Nanobody variants against ribosomal protein eL20

The target was the archaeal large ribosomal subunit protein eL20.

Target sequence: MSQVKRFRISGEIRKRGENLPFLKEFNAVKSDDAVENLYADLGSRHKARRFEIRVQKVEEVSMGGEQA

Starting nanobody, numbered sequentially along the chain: EVQLLESGGGEVQPGGSLRLSCAASGFTSSFAMSSWYRQAPGKQREWVSTIIDDGITFYAESVKGRFTISRDNAKNTLYLQMSSLRAEDTAVYYCAKTTPEESYAREEMYEYWGQGTLVTVKP

Predicted starting complex, target first:
């Protein structure tokens, strides 16, 4: 039985002459999957390549009542 | 309804220090990202620094090592400690905040802006 978790990923896209900090959440079974989802999302939305993305922190977050 | 009020601007000599404050009021949800921007006369507004909900900070290269962003969640106040100020730092400084859980520190993503506080670094 797979358990889907929620991961919060923060970091920045670093392109020449531009830094873009981000905070994104993804549902995934494990953190590596969440990071792959991040790369796909940022590549689609910002045309960012993997080497332009610096992941600062990946943390599992509680579902529902623990967002505060 | 939401208001952001900057304060702490003024005149300072080169090498001096100032601390800017941005008090938030009237909000209905927490802010995912809080940032400082600045605009010098005749220039486009430029990003200075961002603090994310969990306390991670980011800085423009031009201010790294000289400026520190922080916040006091109990007072709903954002700070920018500026040190080693130079003439090029002269600008109106704005605080900006956004509420979306998923956010980018891009100017168009910020929903709330203050009126600005002027920092003048004398020659």
């Amino acid at each position: 039985m797979s358990q889907v978790k929620r991961f919060r990923i923060s970091g920045e896209i670093r392109k020449r002459g531009e830094n873009l900090p981000f905070l994104k959440e993804f549902n995934a079974v494990k953190s590596d999957d969440a990071v792959e989802n991040l790369y796909a999302d940022l590549g689609s939305r910002h045309k960012a390549r993997r080497f332009e993305i610096r992941v600062q922190k990946v943390e599992e977050v509680s579902m529902g009542g623990e967002q505060a | 309804e939401v208001q952001l009020l900057e304060s702490g601007g003024g005149e300072v000599q080169p090498g001096g220090s100032l601390r800017l404050s941005c008090a938030a009021s009237g909000f209905t949800s927490s802010f995912a990202m809080s940032s400082w921007y600045r605009q010098a006369p005749g220039k486009q507004r430029e990003w200075v620094s961002t603090i994310i909900d969990d306390g991670i900070t980011f800085y423009a290269e031009s201010v790294k090592g000289r400026f520190t962003i922080s916040r006091d969640n109990a007072k709903n106040t954002l700070y920018l400690q500026m040190s080693s100020l130079r003439a090029e730092d002269t600008a109106v400084y704005y605080c900006a905040k956004t509420t979306p859980e998923e956010s980018y520190a891009r100017e168009e993503m910020y929903e709330y802006w203050g009126q600005g506080t002027l920092v003048t670094v004398k020659p």

Every structure, gain, loss and tie described here was computed rather than measured.

1. Against the target, the Ala32 to Val variant was predicted to perform on par with the starting design, which remained the reference. In CDR1, alanine only grazed target Leu23, whereas valine packed against it. The added hydrophobic contact apparently counted for little.

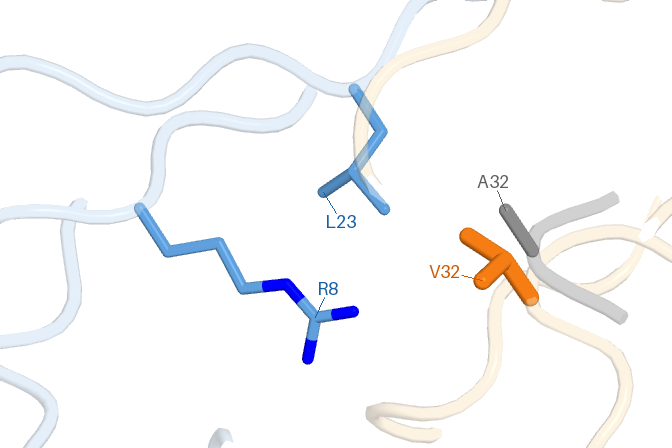
Ala32 to Val, with the old side chain in gray, the new one in orange and target Arg8 and Leu23 in blue. Throughout, dashed lines are the polar contacts of just the one model drawn; only those that persist from model to model count as bonds in the text.

2. Mutating Ile56 to Tyr basically left predicted binding as it was. Both side chains at this CDR2 position lay against target Gln56 and Lys57, and binder Phe58 gained contact with target Gln56. The ring seemed to offer no advantage, and isoleucine stayed.

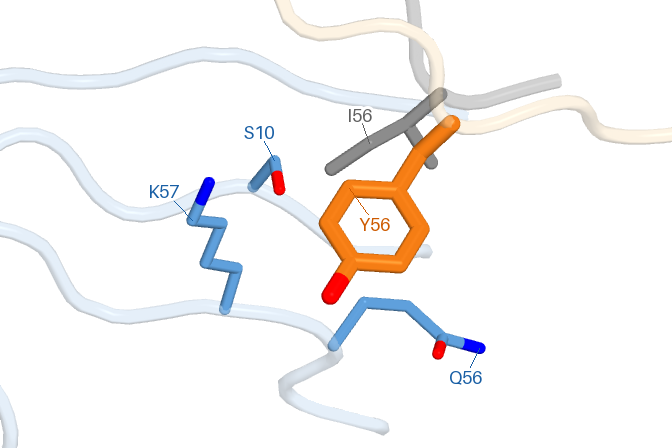
Ile56 to Tyr, beside target Ser10, Gln56 and Lys57.

3. With Ser103 to Thr, predicted binding went up, and this variant became the reference. Either residue at this CDR3 position formed a backbone-to-backbone hydrogen bond with target Leu23. The new packing lay elsewhere, between binder Phe58 and target Gln56 and between binder Glu102 and target Glu25. Threonine's branched side chain favors an extended backbone, so it may have steadied the loop along the target strand.

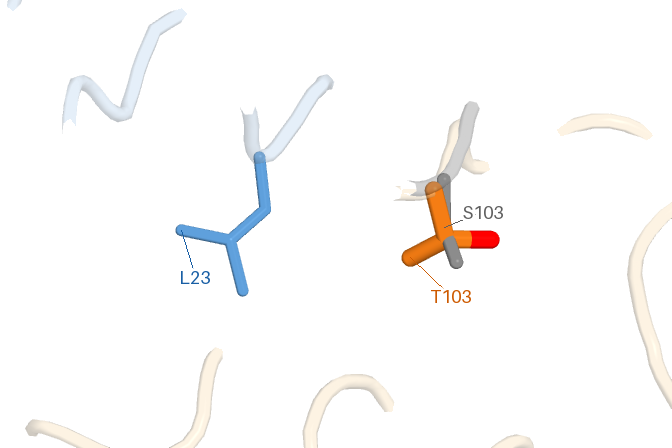
Ser103 to Thr, beside target Leu23.

4. The Tyr104 to Asn variant was predicted to perform worse than the reference. This CDR3 tyrosine packed against target Leu20, Phe22 and Lys24 on a strand and Leu42 and His46 on a helix, and hydrogen-bonded to Lys24 and His46. With asparagine, the binder could not be placed reliably. A short amide probably could not span that largely hydrophobic surface.

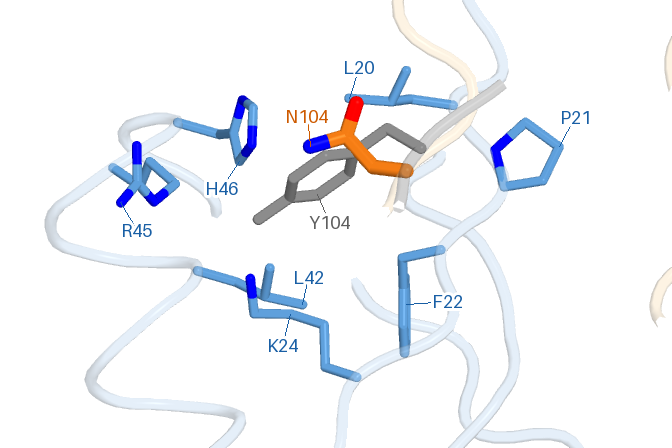
Tyr104 to Asn, among target Leu20, Phe22, Lys24, Leu42 and His46.

5. Changing Tyr104 to Ala reduced computed binding. Alanine had neither the ring that bridged the target's strand and helix nor the hydrogen-bonding hydroxyl, and its pose was uncertain. Since small polar and nonpolar replacements both lost ground, tyrosine's bulk likely mattered.

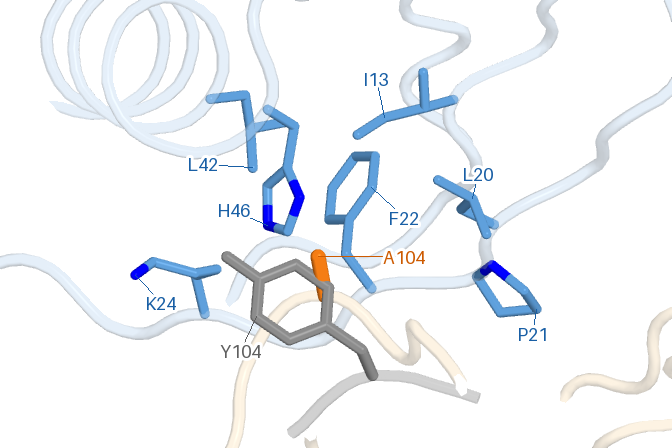
Tyr104 to Ala, among target Ile13, Leu20, Phe22, Leu42 and His46.

6. With Glu102 to Arg, predicted binding went down. The CDR3 glutamate had rested against target Lys24 and Glu25 and hydrogen-bonded to the Glu25 backbone. Arginine gave no dependable pose, but a positive charge beside target Lys24 was a plausible liability.

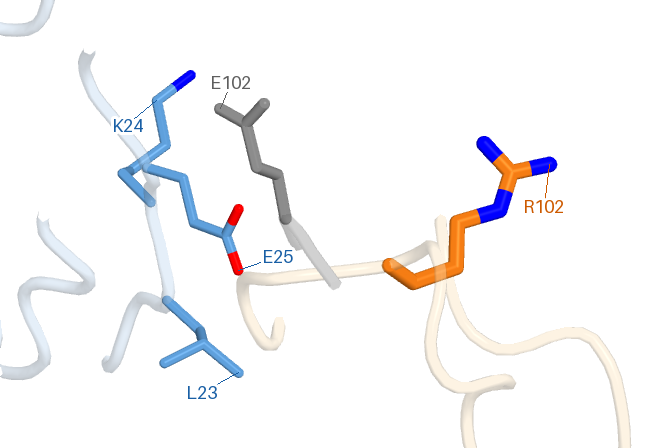
Glu102 to Arg, laid onto the earlier design's pose, near target Leu23, Lys24 and Glu25.

7. Against the target, the Glu102 to Ser variant performed worse than the reference in the predictions. Serine kept the contact with target Lys24 and the hydrogen bond to the Glu25 backbone, but no longer packed against Glu25. The hydrogen bond alone thus seemed insufficient, pointing to glutamate's charge or reach.

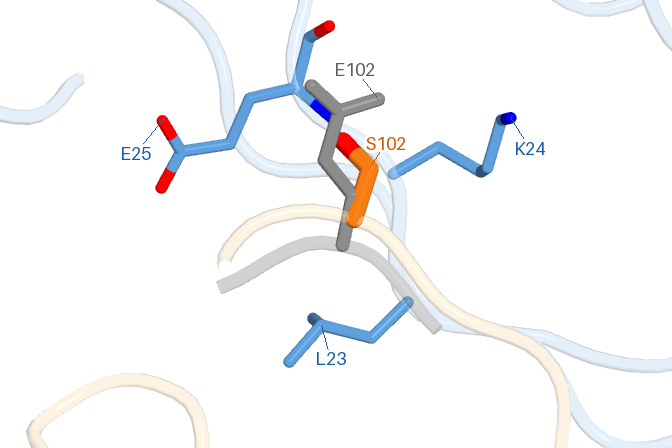
Glu102 to Ser, beside target Leu23, Lys24 and Glu25.

8. What Glu102 to Ile did was reduce predicted binding. Glutamate's contacts with target Lys24 and Glu25 gave way to a poorly defined complex. Hydrophobic bulk was apparently no substitute for a carboxylate on this charged stretch of strand.

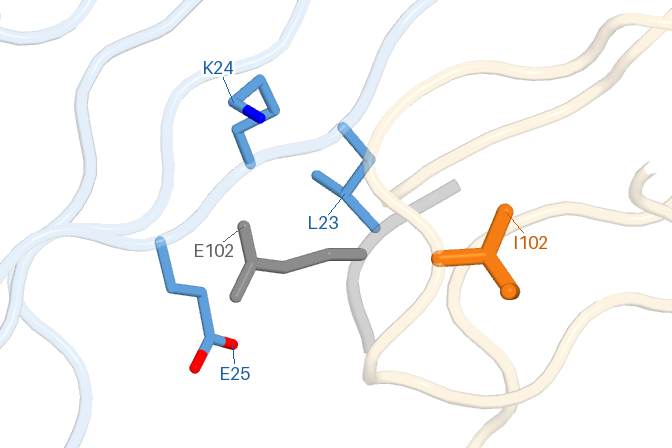
Glu102 to Ile, beside target Leu23, Lys24 and Glu25.

9. With Tyr59 to Phe, computed binding stayed put, and the mutation was not kept. The CDR2 tyrosine had only brushed target Asn19, while phenylalanine made a backbone hydrogen bond to it. Such a bond needs no particular side chain, and the hydroxyl appeared dispensable.

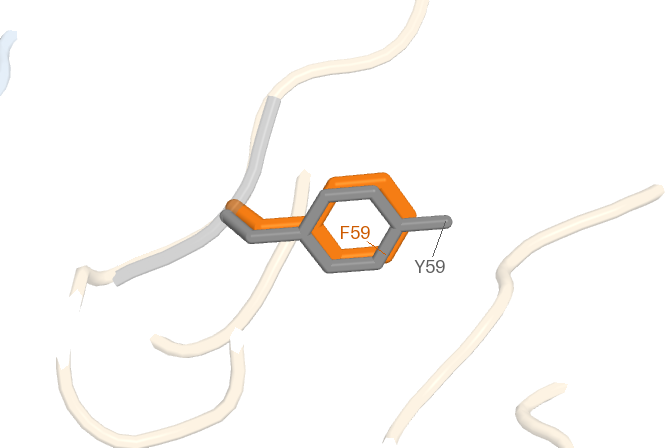
Tyr59 to Phe, with no target residue close enough to be drawn.

10. The Ala105 to Met variant was predicted to bind less well than the reference. In CDR3, alanine sat against target Pro21 and shared a backbone-to-backbone hydrogen bond with it. Methionine left the binder's placement unresolved, perhaps because such closely paired backbones had little room for a long side chain.

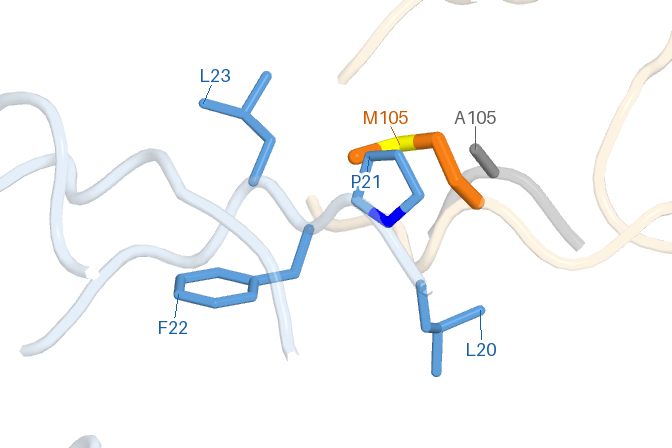
Ala105 to Met, beside target Leu20, Pro21, Phe22 and Leu23.

11. Mutating Glu102 to Lys lowered predicted binding. No trustworthy arrangement replaced glutamate's hold on target Lys24 and Glu25. As with arginine, the result was consistent with repulsion from target Lys24 on top of the loss of the acid.

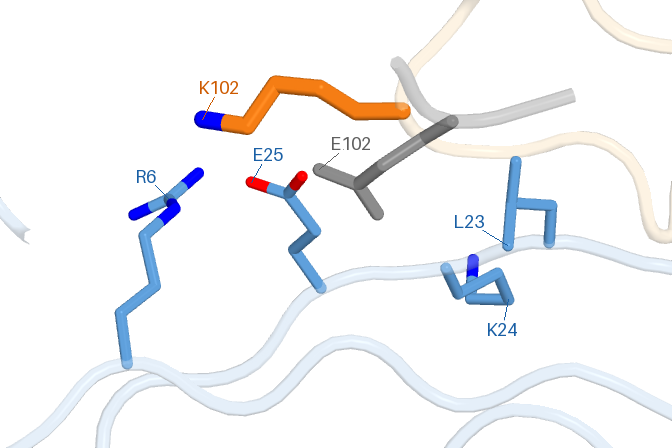
Glu102 to Lys, near target Arg6, Leu23, Lys24 and Glu25.

12. With Thr103 to Pro, modelled binding fell. Threonine had paired its backbone with that of target Leu23, whereas the proline variant had no well-supported pose. Proline lacks an amide hydrogen and restricts the backbone, and either property could have disrupted the pairing.

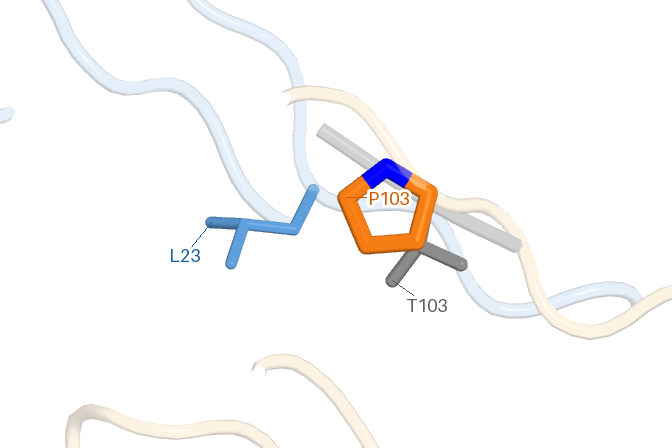
Thr103 to Pro, beside target Leu23.

13. The Glu102 to Asp variant was predicted to perform on par with the reference, so glutamate stayed. Aspartate lost the contacts with target Glu25 but still lay against Lys24 and formed a salt bridge with it. Binder Glu101 also gained a salt bridge to target Arg8. An acid held level where serine, isoleucine, arginine and lysine had not, suggesting that negative charge mattered more than length.

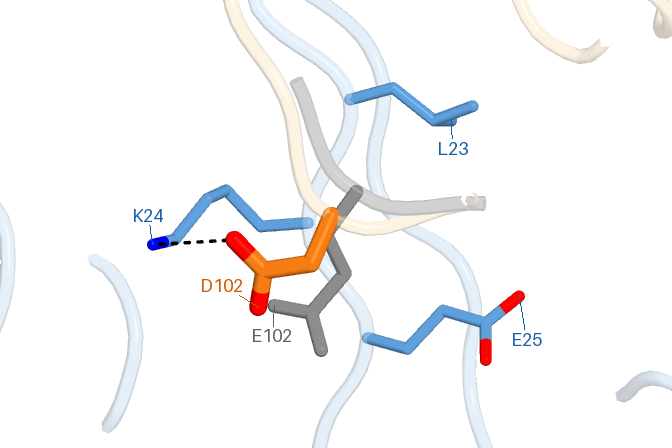
Glu102 to Asp, beside target Leu23, Lys24 and Glu25.

14. Changing Ala105 to Ile weakened predicted binding. Alanine's packing and backbone bond with target Pro21 gave way to an uncertain fit. A branched side chain had now lost ground as flexible methionine had, supporting the inference that space here was tight.

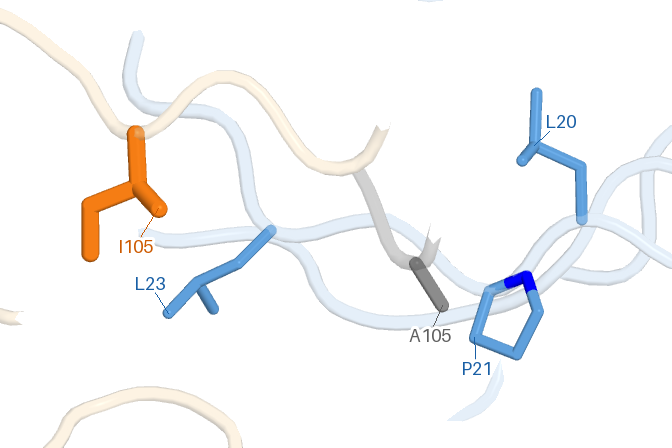
Ala105 to Ile, laid onto the earlier design's pose, near target Leu20, Pro21 and Leu23.

15. With Asp54 to Ser, predicted binding rose, and the variant, still carrying Thr103, became the reference. The CDR2 aspartate had formed a salt bridge with target Lys57 but also sat near the like charge of target Glu59. Serine gave up the bridge and only skimmed Glu59. Relief of the repulsion may have outweighed the lost attraction.

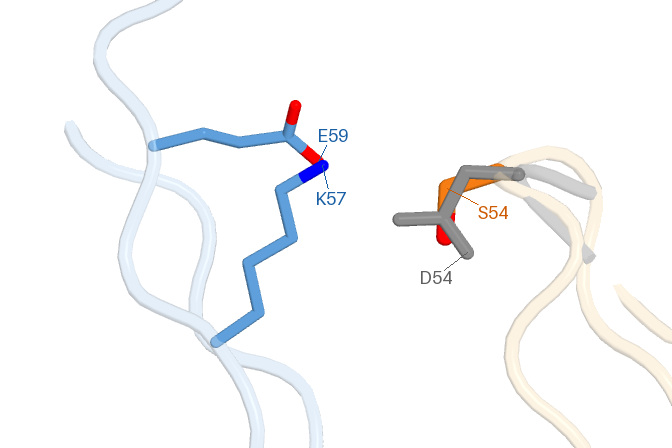
Asp54 to Ser, beside target Lys57 and Glu59.

16. Made on this new reference, the Tyr104 to Asn variant was predicted to perform far worse. Tyrosine had packed against target Leu20, Phe22, Leu42 and His46, with hydrogen bonds to Lys24 and His46, and asparagine again yielded no reliable complex. The gain in CDR2 apparently did nothing to lessen dependence on this ring.

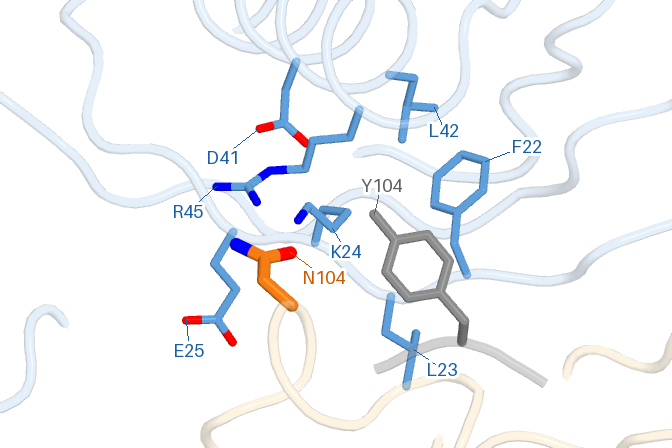
Tyr104 to Asn, laid onto the earlier design's pose, near target Phe22, Lys24, Asp41, Leu42 and Arg45.

17. What Pro100 to Arg did was boost predicted binding, and it joined Ser54 and Thr103 in the reference. The CDR3 proline had no consistent target contact, and arginine made only marginal contact with target Leu23, although binder Thr103 now packed against that leucine. Removing proline may have let the loop settle closer, but arginine's own contacts did not explain the gain.

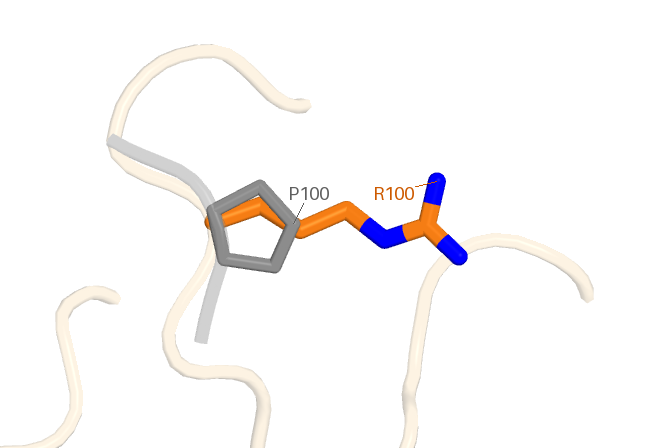
Pro100 to Arg, with no target residue near enough to be drawn.

18. With Tyr110 to Phe, predicted binding held steady, and tyrosine was retained. Neither residue at this CDR3 position made lasting contact with the target, so the hydroxyl probably had no role at the interface.

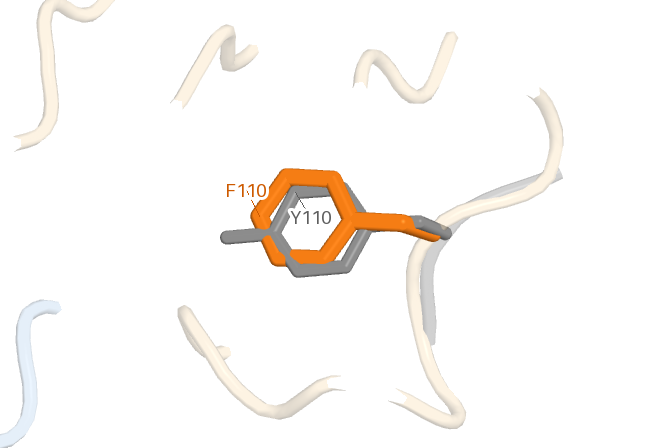
Tyr110 to Phe, with no target residue close enough to appear.

19. Against the target, the Arg106 to Asp variant was predicted to perform worse than the reference. Both residues at this CDR3 position packed against target Leu20, so the contacts did not account for the loss. The shorter side chain or the reversed charge could have been responsible.

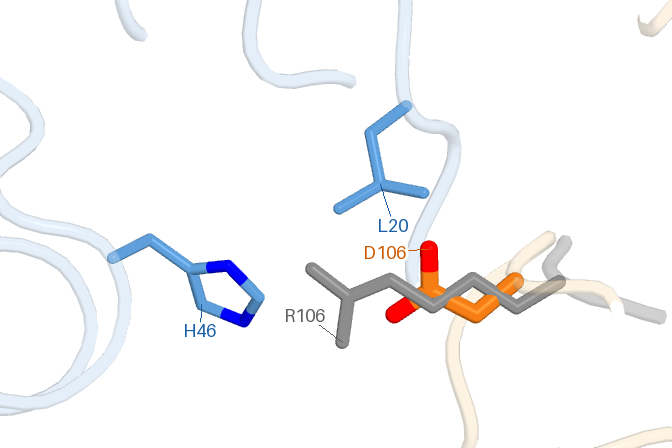
Arg106 to Asp, beside target Leu20 and His46.

The best design overall was variant 17, which combined Ser103 to Thr, Asp54 to Ser and Pro100 to Arg. It was predicted to perform far better than the starting nanobody, and its interface was modelled with moderate confidence.

Final nanobody: EVQLLESGGGEVQPGGSLRLSCAASGFTSSFAMSSWYRQAPGKQREWVSTIIDSGITFYAESVKGRFTISRDNAKNTLYLQMSSLRAEDTAVYYCAKTTREETYAREEMYEYWGQGTLVTVKP

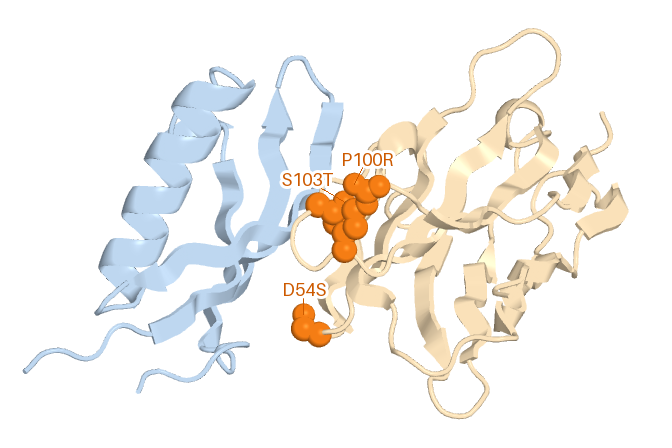
The whole final complex, with the target in pale blue, the binder in pale orange and the mutated side chains Ser54, Arg100 and Thr103 as orange spheres.

The predictions favored a CDR3 running along the target strand from Leu20 to Glu25, with backbone hydrogen bonds to target Pro21 and Leu23. In the binder, that meant an acid at 102 beside target Lys24, threonine at 103, tyrosine at 104 bridging the target's strand and helix, and a small alanine at 105. Arginine was preferred to proline at 100 and to aspartate at 106, and neutral serine to aspartate at 54, near target Glu59.

Around that loop, binder Met33, Trp47, Thr50, Ile52 and Phe58 packed around target Pro21 and Leu23, and binder Asp53 formed a salt bridge with target Arg8, though none of these was varied. The mutations tried at binder positions 32, 56, 59 and 110 made little computed difference. The predictions argued against a neutral or positive residue at 102, proline at 103, a small side chain at 104, added bulk at 105 and aspartate at 106.